# A VH/VL binder on the helices and loops of a RusA family endonuclease

## The covered surface

The binder, an antibody Fv made of a VH and a VL domain, covered a patch of helices and connecting loops on a bacterial RusA family crossover junction endodeoxyribonuclease, possibly represented here by a single domain. Enzymes of this family cut the four-way DNA junctions formed during recombination. The patch was chemically mixed, with basic, acidic and amide side chains surrounding small nonpolar areas. Structures and binding outcomes alike were computed, and none was measured.

Target sequence: MLPFEFIVTGSPVSLQTNNRTLLQNWKAKVRQAALDRLPVGASPIITPVRVIIAHYYKRQPPDIDNIIKPIIDGLNLVVYADDKQVTDLIVKRRNLKSLVNVQTIPAIIAQAFANDEPFVYVKIDVASEPFEL

Starting binder sequence: VH: EVQLQESGPSLVKPSQTLSLTCSVTGDSVTNQAWSWIRKFPGNKLEYMGYITLSGSTYYHPSLKSRISITRDTSKNQYYLQLNSVTTEDTATYYCASALGTVWGAGTTVTVSS VL: DIVLTQSPATLSVTPGDSVSLSCRASQSVVIDLHWYQQKSHESPRLLIKYRKTLLSGIPSRFSGSGSGTDFTLSINSVETEDFGMYFCQQFDDDHSTFGGGTKLEIK

Structure prediction before any mutation:
Amino acid sequence: MLPFEFIVTGSPVSLQTNNRTLLQNWKAKVRQAALDRLPVGASPIITPVRVIIAHYYKRQPPDIDNIIKPIIDGLNLVVYADDKQVTDLIVKRRNLKSLVNVQTIPAIIAQAFANDEPFVYVKIDVASEPFEL
Amino acid sequence: EVQLQESGPSLVKPSQTLSLTCSVTGDSVTNQAWSWIRKFPGNKLEYMGYITLSGSTYYHPSLKSRISITRDTSKNQYYLQLNSVTTEDTATYYCASALGTVWGAGTTVTVSS
Amino acid sequence: DIVLTQSPATLSVTPGDSVSLSCRASQSVVIDLHWYQQKSHESPRLLIKYRKTLLSGIPSRFSGSGSGTDFTLSINSVETEDFGMYFCQQFDDDHSTFGGGTKLEIK
Repeated sequence: MLPFEFIVTGSPVSLQTNNRTLLQNWKAKVRQAALDRLPVGASPIITPVRVIIAHYYKRQPPDIDNIIKPIIDGLNLVVYADDKQVTDLIVKRRNLKSLVNVQTIPAIIAQAFANDEPFVYVKIDVASEPFEL
Repeated sequence: EVQLQESGPSLVKPSQTLSLTCSVTGDSVTNQAWSWIRKFPGNKLEYMGYITLSGSTYYHPSLKSRISITRDTSKNQYYLQLNSVTTEDTATYYCASALGTVWGAGTTVTVSS
Repeated sequence: DIVLTQSPATLSVTPGDSVSLSCRASQSVVIDLHWYQQKSHESPRLLIKYRKTLLSGIPSRFSGSGSGTDFTLSINSVETEDFGMYFCQQFDDDHSTFGGGTKLEIK
């Protein structure tokens, strides 16, 4: 099942928001995007995982560290059985307006990139080797 | 194939502690989140709480002061302890995976003097 | 605590009828609503997770819909094996509640 990859359209909600409804809706949107890509009858992963989060934004994104927890929590008991299984985390943000003349676009993000609207790419993969820095 | 089996007393006196065991076969108790759920006379279900893969616990707010869920990896079991029981704790008790994909057969516990 | 209100309390039907069971939440649960069946003398059985996803082995005559506060379990052409109790459940990050149930019985 690994690597497991999906796209969530829209802008991520910051952990710091005062709007609980907005945060709940974002977490549910992340969860639904993962559910849409999971095989029927898939069980949550029980081994250590590496998670890659890439926010492709157009304007004023949330602080990069504040987008992590809502996404990680949204996938708990869906993709992995316990969010403590996330042992490796890579978080990136990319300005869509700065992405010109791009040589290669991964197939999974090609449609979302062509729409020219913000999105989040998420990848869950096998955790890195113990001494890989 | 994961299977769950409840065990423990069928009769407990008021003010005593109810202790139940769930034996897990077909998987390690550390490979899932596990719950206790009870069904009262009258068909009302209550999700009592669960224990995560990492051992963190989450409890129904009305039970927090008297509930404990624990596990023993060497025996491949997890446990319910409910202190200071009353007749209102009379129910059928189920062990189940936290999201309800696997259930035990249930055990009926009567609290009576 | 999120309160789940199921209606009707009892639904009497003839095999072959199509039915809808309602579950309403006191606060939005967005998509985090699940459906269980419990027949007499059996343990509960998860039918549908996250409002609309059927579990493996559940007949396609079962379906779920809704979001937010209003959710529906539908059974298209009820079979004799479908009679029993139906419960909705919400499960957010750290705790869960069940609805009071709907009894589906033969008319």

Residues are numbered sequentially along each chain shown. In the starting model, VH lay over the loop residues Ile46, Ala81 and Asp82 of the target and the neighbouring Lys84. VL lay along the helical residues Gln24, Lys27, Ala28, Arg31, Gln32 and Leu35, while both domains reached Leu77. Each mutant below was compared with the parent sequence, meaning the best predicted design up to that point.

## CDR-H2 beside Ile46 and Asp82

On the matter of VH S54D, binding was predicted to suffer. Ser54, in CDR-H2, had made two hydrogen bonds to the target's Asp82, one through its backbone and one through its side chain, and had also rested against Lys84. Asp54 formed a salt bridge with Lys84 but lost both hydrogen bonds and placed a negative charge near that of Asp82. Repulsion between the two acids probably outweighed the new ion pair. The parent sequence was kept.

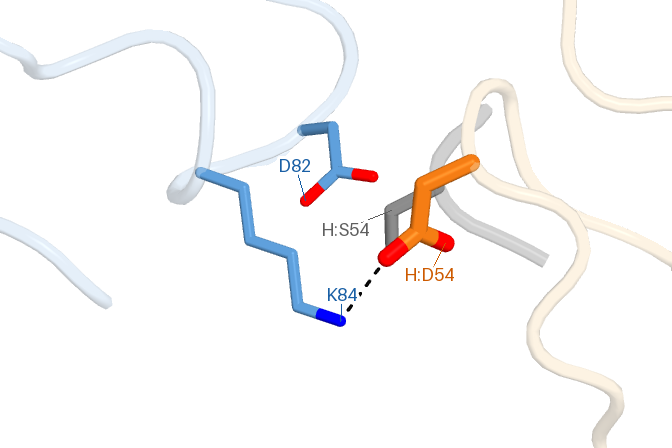
Close-up of VH S54D, with the old side chain in gray, the new one in orange, and target residues Asp82 and Lys84 in blue. Here and below, any dashes link polar atoms that lie close in one sampled model; only those that persist from model to model count as bonds in the text.

With VH L53I introduced, the predicted verdict for binding was essentially no change. Leu53 had touched the target's Ile46, Ala81 and Asp82 from CDR-H2. Ile53 kept the contacts with Ile46 and Ala81 and gave up the one with Asp82. The two side chains are similar in size and equally nonpolar, which may be why the exchange mattered so little. Leu53 was retained.

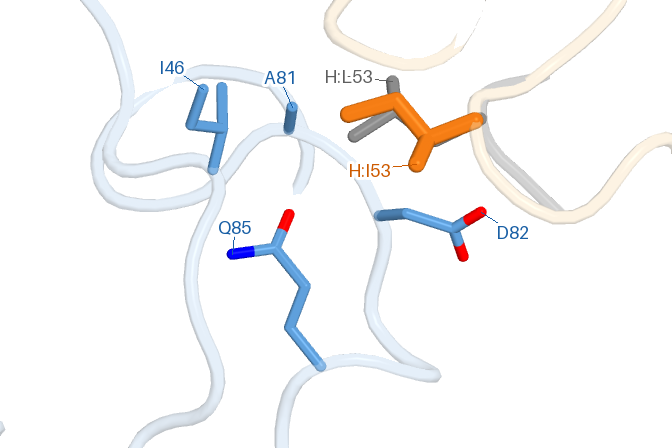
Close-up of VH L53I with target residues Ile46, Ala81, Asp82 and Gln85.

## VL loops along the Gln24 to Gln32 helix

VL R51Q, binder against the target, gave a predicted regression from the parent sequence. Arg51, in CDR-L2, had been hydrogen-bonded to the target's Gln32; Gln51 came no nearer than a glancing contact with it. The shorter amide side chain probably could not replace the long reach of arginine. Elsewhere, Val30 of VL exchanged its contact with the target's Gln24 for one with Asn25. The replacement was not carried forward.

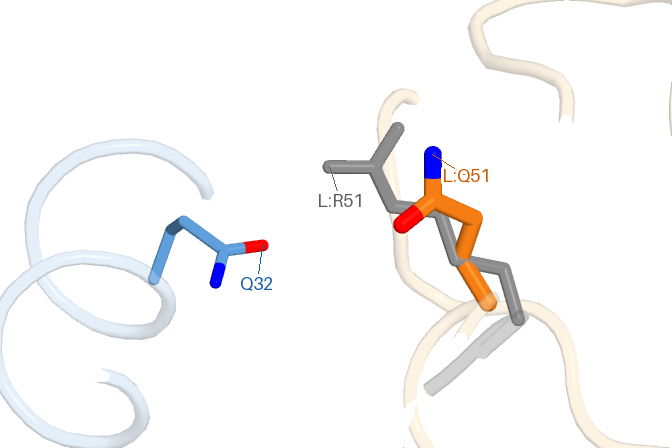
Close-up of VL R51Q with target residue Gln32.

With the parent sequence as the baseline, VL D93E raised the predicted affinity for the target. In CDR-L3, Asp93 had formed a salt bridge with the target's Lys27. Glu93 lost that bridge and lay close to two acids of the target, Asp73 and Asp83, but gained a hydrogen bond to Asn76. The longer side chain may have helped by reaching this amide, although the contacts as a whole do not fully account for the gain. D93E was carried into the parent sequence.

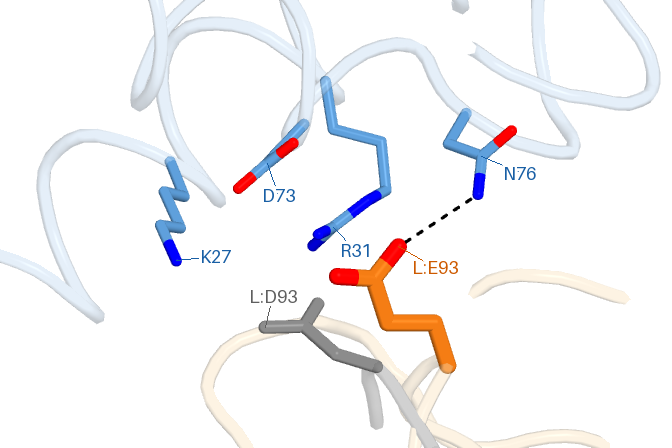
Close-up of VL D93E with target residues Lys27, Arg31, Asp73 and Asn76.

The mutant bearing VL V30A/H95T was predicted to engage the target more tightly than the parent sequence did. Val30, in CDR-L1, had rested on the target's Gln24 and Ala28, whereas Ala30 touched only Gln24. Residue 95, in CDR-L3, had no steady target contact as either histidine or threonine. Ser28 of VL gained a hydrogen bond to Gln24, while Leu99 of VH lost its contact with the target's Leu77. The smaller Ala30 may have let the loop sit closer to Gln24, but the pair was tested only together, so neither replacement can be credited alone. Both entered the parent sequence.

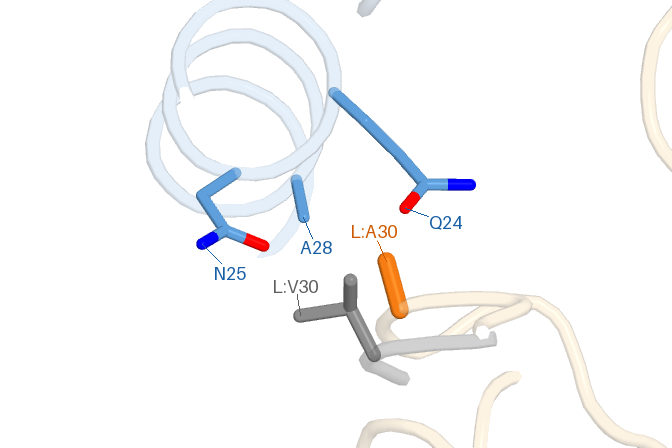
Close-up of VL V30A with target residues Gln24, Asn25 and Ala28.

## CDR-H1 and CDR-H2 around Asp82

On the matter of VH N31R/T52E, binding was predicted to suffer severely. Asn31, in CDR-H1, had touched the target's Ile46, and Arg31 still did. In CDR-H2, Thr52 had been hydrogen-bonded to the target's Asp82; Glu52 bonded to Asn76 instead and pressed its own negative charge against Asp82. The modelled binder also shifted on the surface. Repulsion between Glu52 and Asp82 offers a plausible reason, but the joint test cannot separate the two replacements. The parent sequence stood.

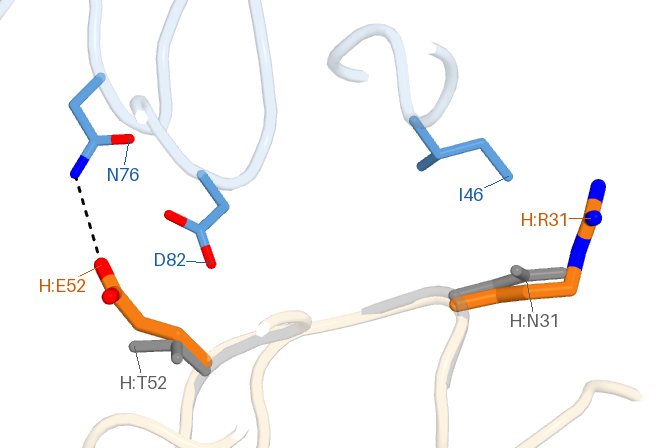
Close-up of VH N31R and T52E with target residues Ile46, Asn76 and Asp82.

With VH L53Y and VL Y50D introduced together, the predicted verdict for binding was severe impairment. In the parent, Leu53 of CDR-H2 had covered the target's Ile46 and Ala81, and Tyr50 of CDR-L2 had covered Arg31, Leu35 and Val78. The mutant could not be placed reliably on the target, so no new contacts can be interpreted. Exchanging a large aromatic ring for a small charged group beside Leu35 and Val78 was probably unfavourable, but the share of each replacement remains unknown. Neither was kept.

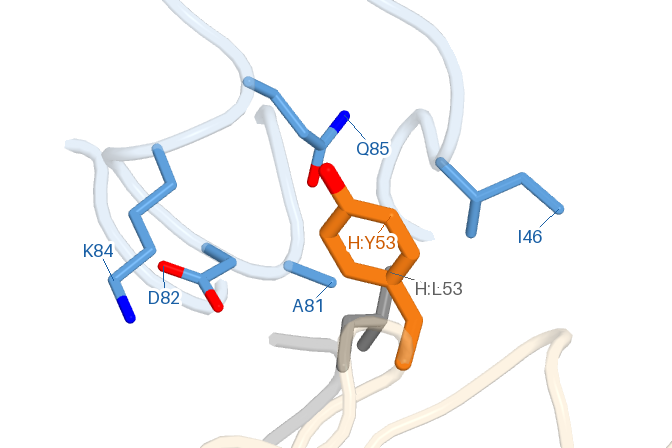
Close-up of VH L53Y with target residues Ile46, Ala81, Asp82, Lys84 and Gln85.

## Arg31 and the nonpolar patch at Leu77

VL D32N, binder against the target, gave a predicted improvement on the parent sequence. In CDR-L1, Asp32 had held the target's Arg31 through a salt bridge; the uncharged Asn32 held it through a hydrogen bond. At the same time Asp92, in CDR-L3 of VL, gained salt bridges with both Lys27 and Arg31 of the target. Removing one acid may have left these basic residues freer to pair with Asp92. D32N joined the parent sequence.

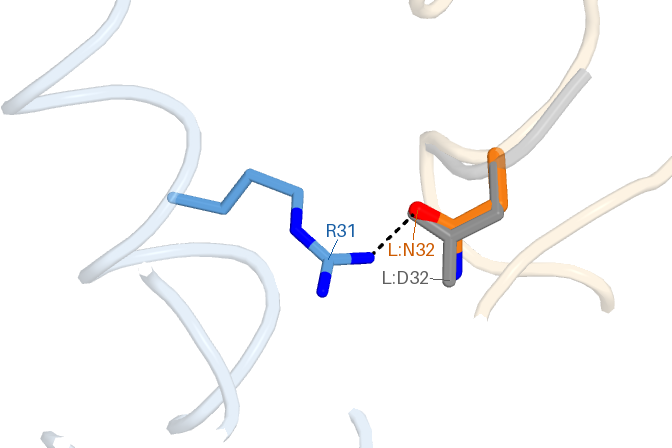
Close-up of VL D32N with target residue Arg31.

With the parent sequence as the baseline, VL S56V/F91I lowered the predicted affinity for the target. Ser56, in CDR-L2, had only grazed the target's Gly41, and Val56 grazed Val40 as well. Phe91, in CDR-L3, had rested on the target's Leu77, whereas Ile91 made no steady contact with the target. Loss of the broad aromatic side chain over Leu77 is the likelier cause, though the pair does not prove it. Ser56 and Phe91 stayed.

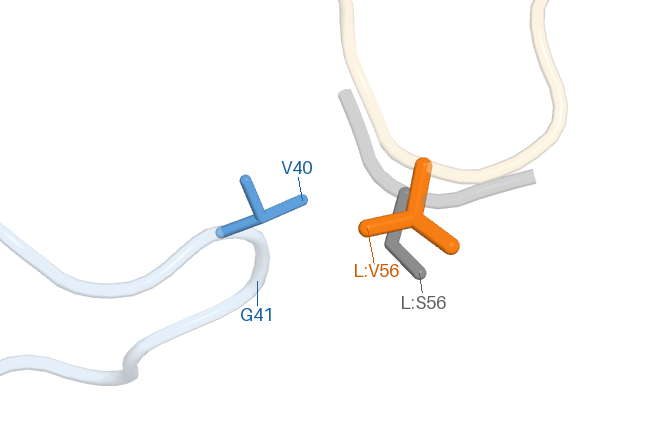
Close-up of VL S56V with target residues Val40 and Gly41.

The mutant bearing VL F91Y was predicted to engage the target less tightly than the parent sequence did. Here position 91 was tested alone. Phe91 had rested on the target's Leu77, and Tyr91 did the same, so the listed contacts do not explain the decline. One possibility is that the added hydroxyl group was poorly suited to nonpolar surroundings. Phe91 was retained.

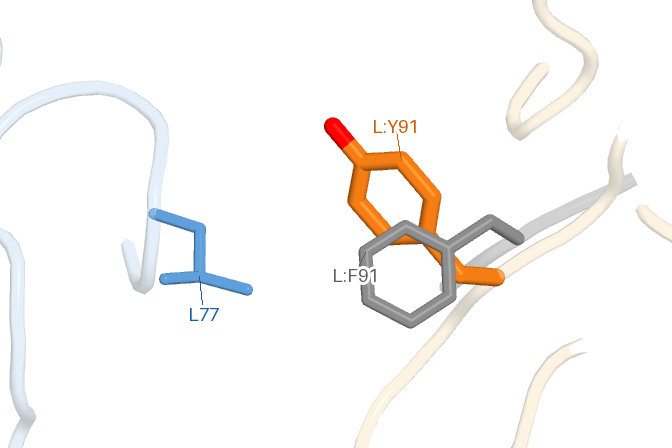
Close-up of VL F91Y with target residue Leu77.

On the matter of VL Y50I, binding was predicted to suffer. Tyr50, in CDR-L2, had spanned the target's Arg31, Leu35 and Val78. Ile50 still met Arg31 and Leu35 but no longer reached Val78. The smaller side chain, without an aromatic ring, probably covered less of this patch. Tyr50 remained in the parent sequence.

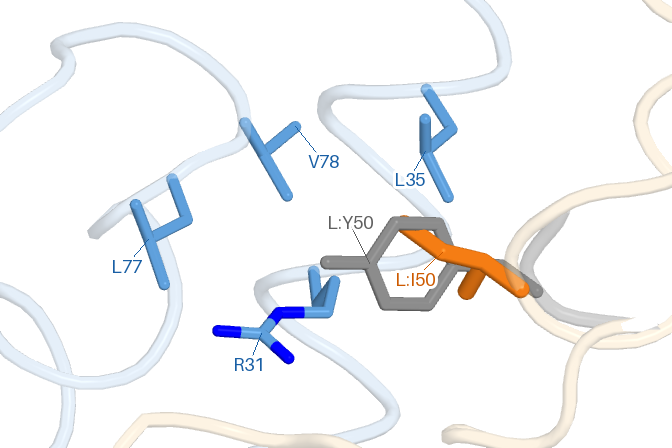
Close-up of VL Y50I with target residues Arg31, Leu35, Leu77 and Val78.

## CDR-H2, CDR-H3 and CDR-L1 across the interface

With VH S54L and VL K52Y introduced together, the predicted verdict for binding was severe impairment. Ser54 of CDR-H2 had made backbone and side-chain hydrogen bonds to the target's Asp82. Leu54 lost both and merely lay against Asp82 and Lys84. In CDR-L2, Lys52 had scarcely met the target's Gln32, while Tyr52 formed a hydrogen bond to it. Leu53 of VH also gained a contact with Gln85. Placing a nonpolar side chain beside charged residues in exchange for two hydrogen bonds was probably costly, although the effects of the two replacements were not separated. Both were set aside.

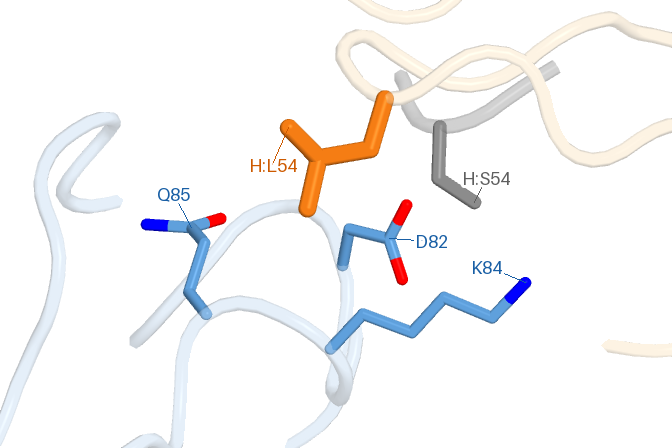
Close-up of VH S54L with target residues Asp82, Lys84 and Gln85.

VH T101A, binder against the target, gave essentially no predicted change from the parent sequence. Thr101, in CDR-H3, had no steady contact with the target, and neither did Ala101. A small replacement away from the contact surface would be expected to have little effect. Thr101 was kept.

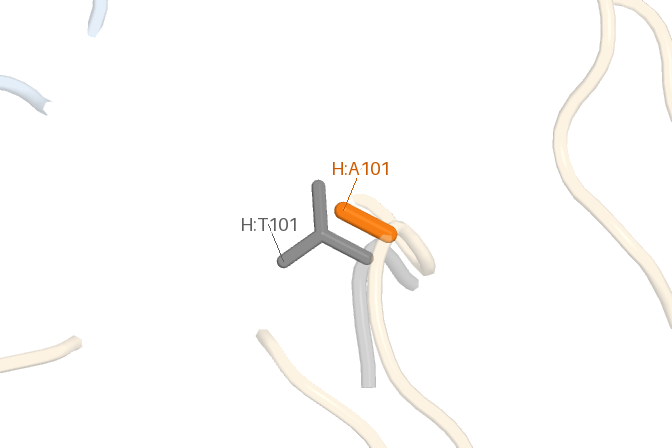
Close-up of VH T101A, where no target residue is close enough to be drawn.

With the parent sequence as the baseline, VL I31M greatly lowered the predicted affinity for the target. Ile31, in CDR-L1, had covered the target's Ala28, Arg31 and Gln32, whereas Met31 touched only Ala28. Two other VL contacts disappeared as well: the hydrogen bond from Arg51 to Gln32 and the salt bridge from Asp92 to Lys27. The longer, more flexible methionine probably fitted this site poorly and disturbed its neighbours. Ile31 was retained.

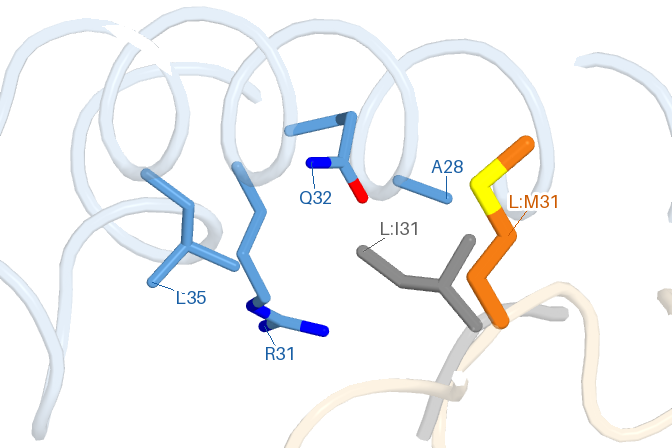
Close-up of VL I31M with target residues Ala28, Arg31, Gln32 and Leu35.

## The assembled interface

The best predicted design carried D93E, V30A, H95T and D32N, all in VL, and its computed binding was far better than that of the starting sequence. In the final model Ser28 bonded to the target's Gln24 through both backbone and side chain, Asn32 bonded to Arg31, and Asp92 bridged Lys27 and Arg31. Glu93 remained near Asp73, but its hydrogen bond to Asn76 was no longer present.

Final binder sequence: VH: EVQLQESGPSLVKPSQTLSLTCSVTGDSVTNQAWSWIRKFPGNKLEYMGYITLSGSTYYHPSLKSRISITRDTSKNQYYLQLNSVTTEDTATYYCASALGTVWGAGTTVTVSS VL: DIVLTQSPATLSVTPGDSVSLSCRASQSVAINLHWYQQKSHESPRLLIKYRKTLLSGIPSRFSGSGSGTDFTLSINSVETEDFGMYFCQQFDEDTSTFGGGTKLEIK

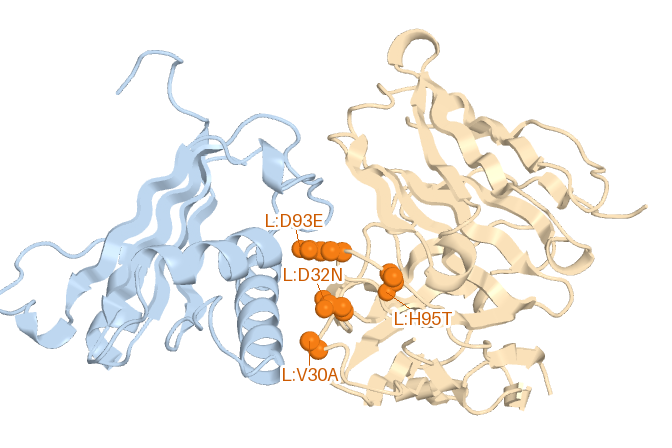
The whole final complex, with the target in pale blue, the binder in pale orange, and the side chains that differ from the start shown as orange spheres.

## What this surface asked of a binder

On the VH side, the predictions favoured a small hydroxyl-bearing residue at position 54, where serine bonded to the target's Asp82. Aspartate was worse there, and leucine appeared only in a much weaker double mutant. Position 53 called for a nonpolar side chain over Ile46, with leucine and isoleucine nearly equivalent. Acids facing Asp82 were best avoided, with the evidence at position 52 less certain because T52E was tested with N31R.

On the VL side, tyrosine at position 50 and phenylalanine at 91 were favoured over the nonpolar patch formed by Leu35, Leu77 and Val78. Isoleucine at 31 suited Ala28, Arg31 and Gln32 far better than methionine, and arginine at 51 was preferred for reaching Gln32. Around Lys27 and Arg31, asparagine at 32 alongside Asp92 was favoured over a second acid at 32. Glutamate at 93 was preferred to aspartate despite its acidic neighbours, so nearby like charge was a warning and not an absolute bar. Alanine at 30 was supported only in combination with threonine at 95.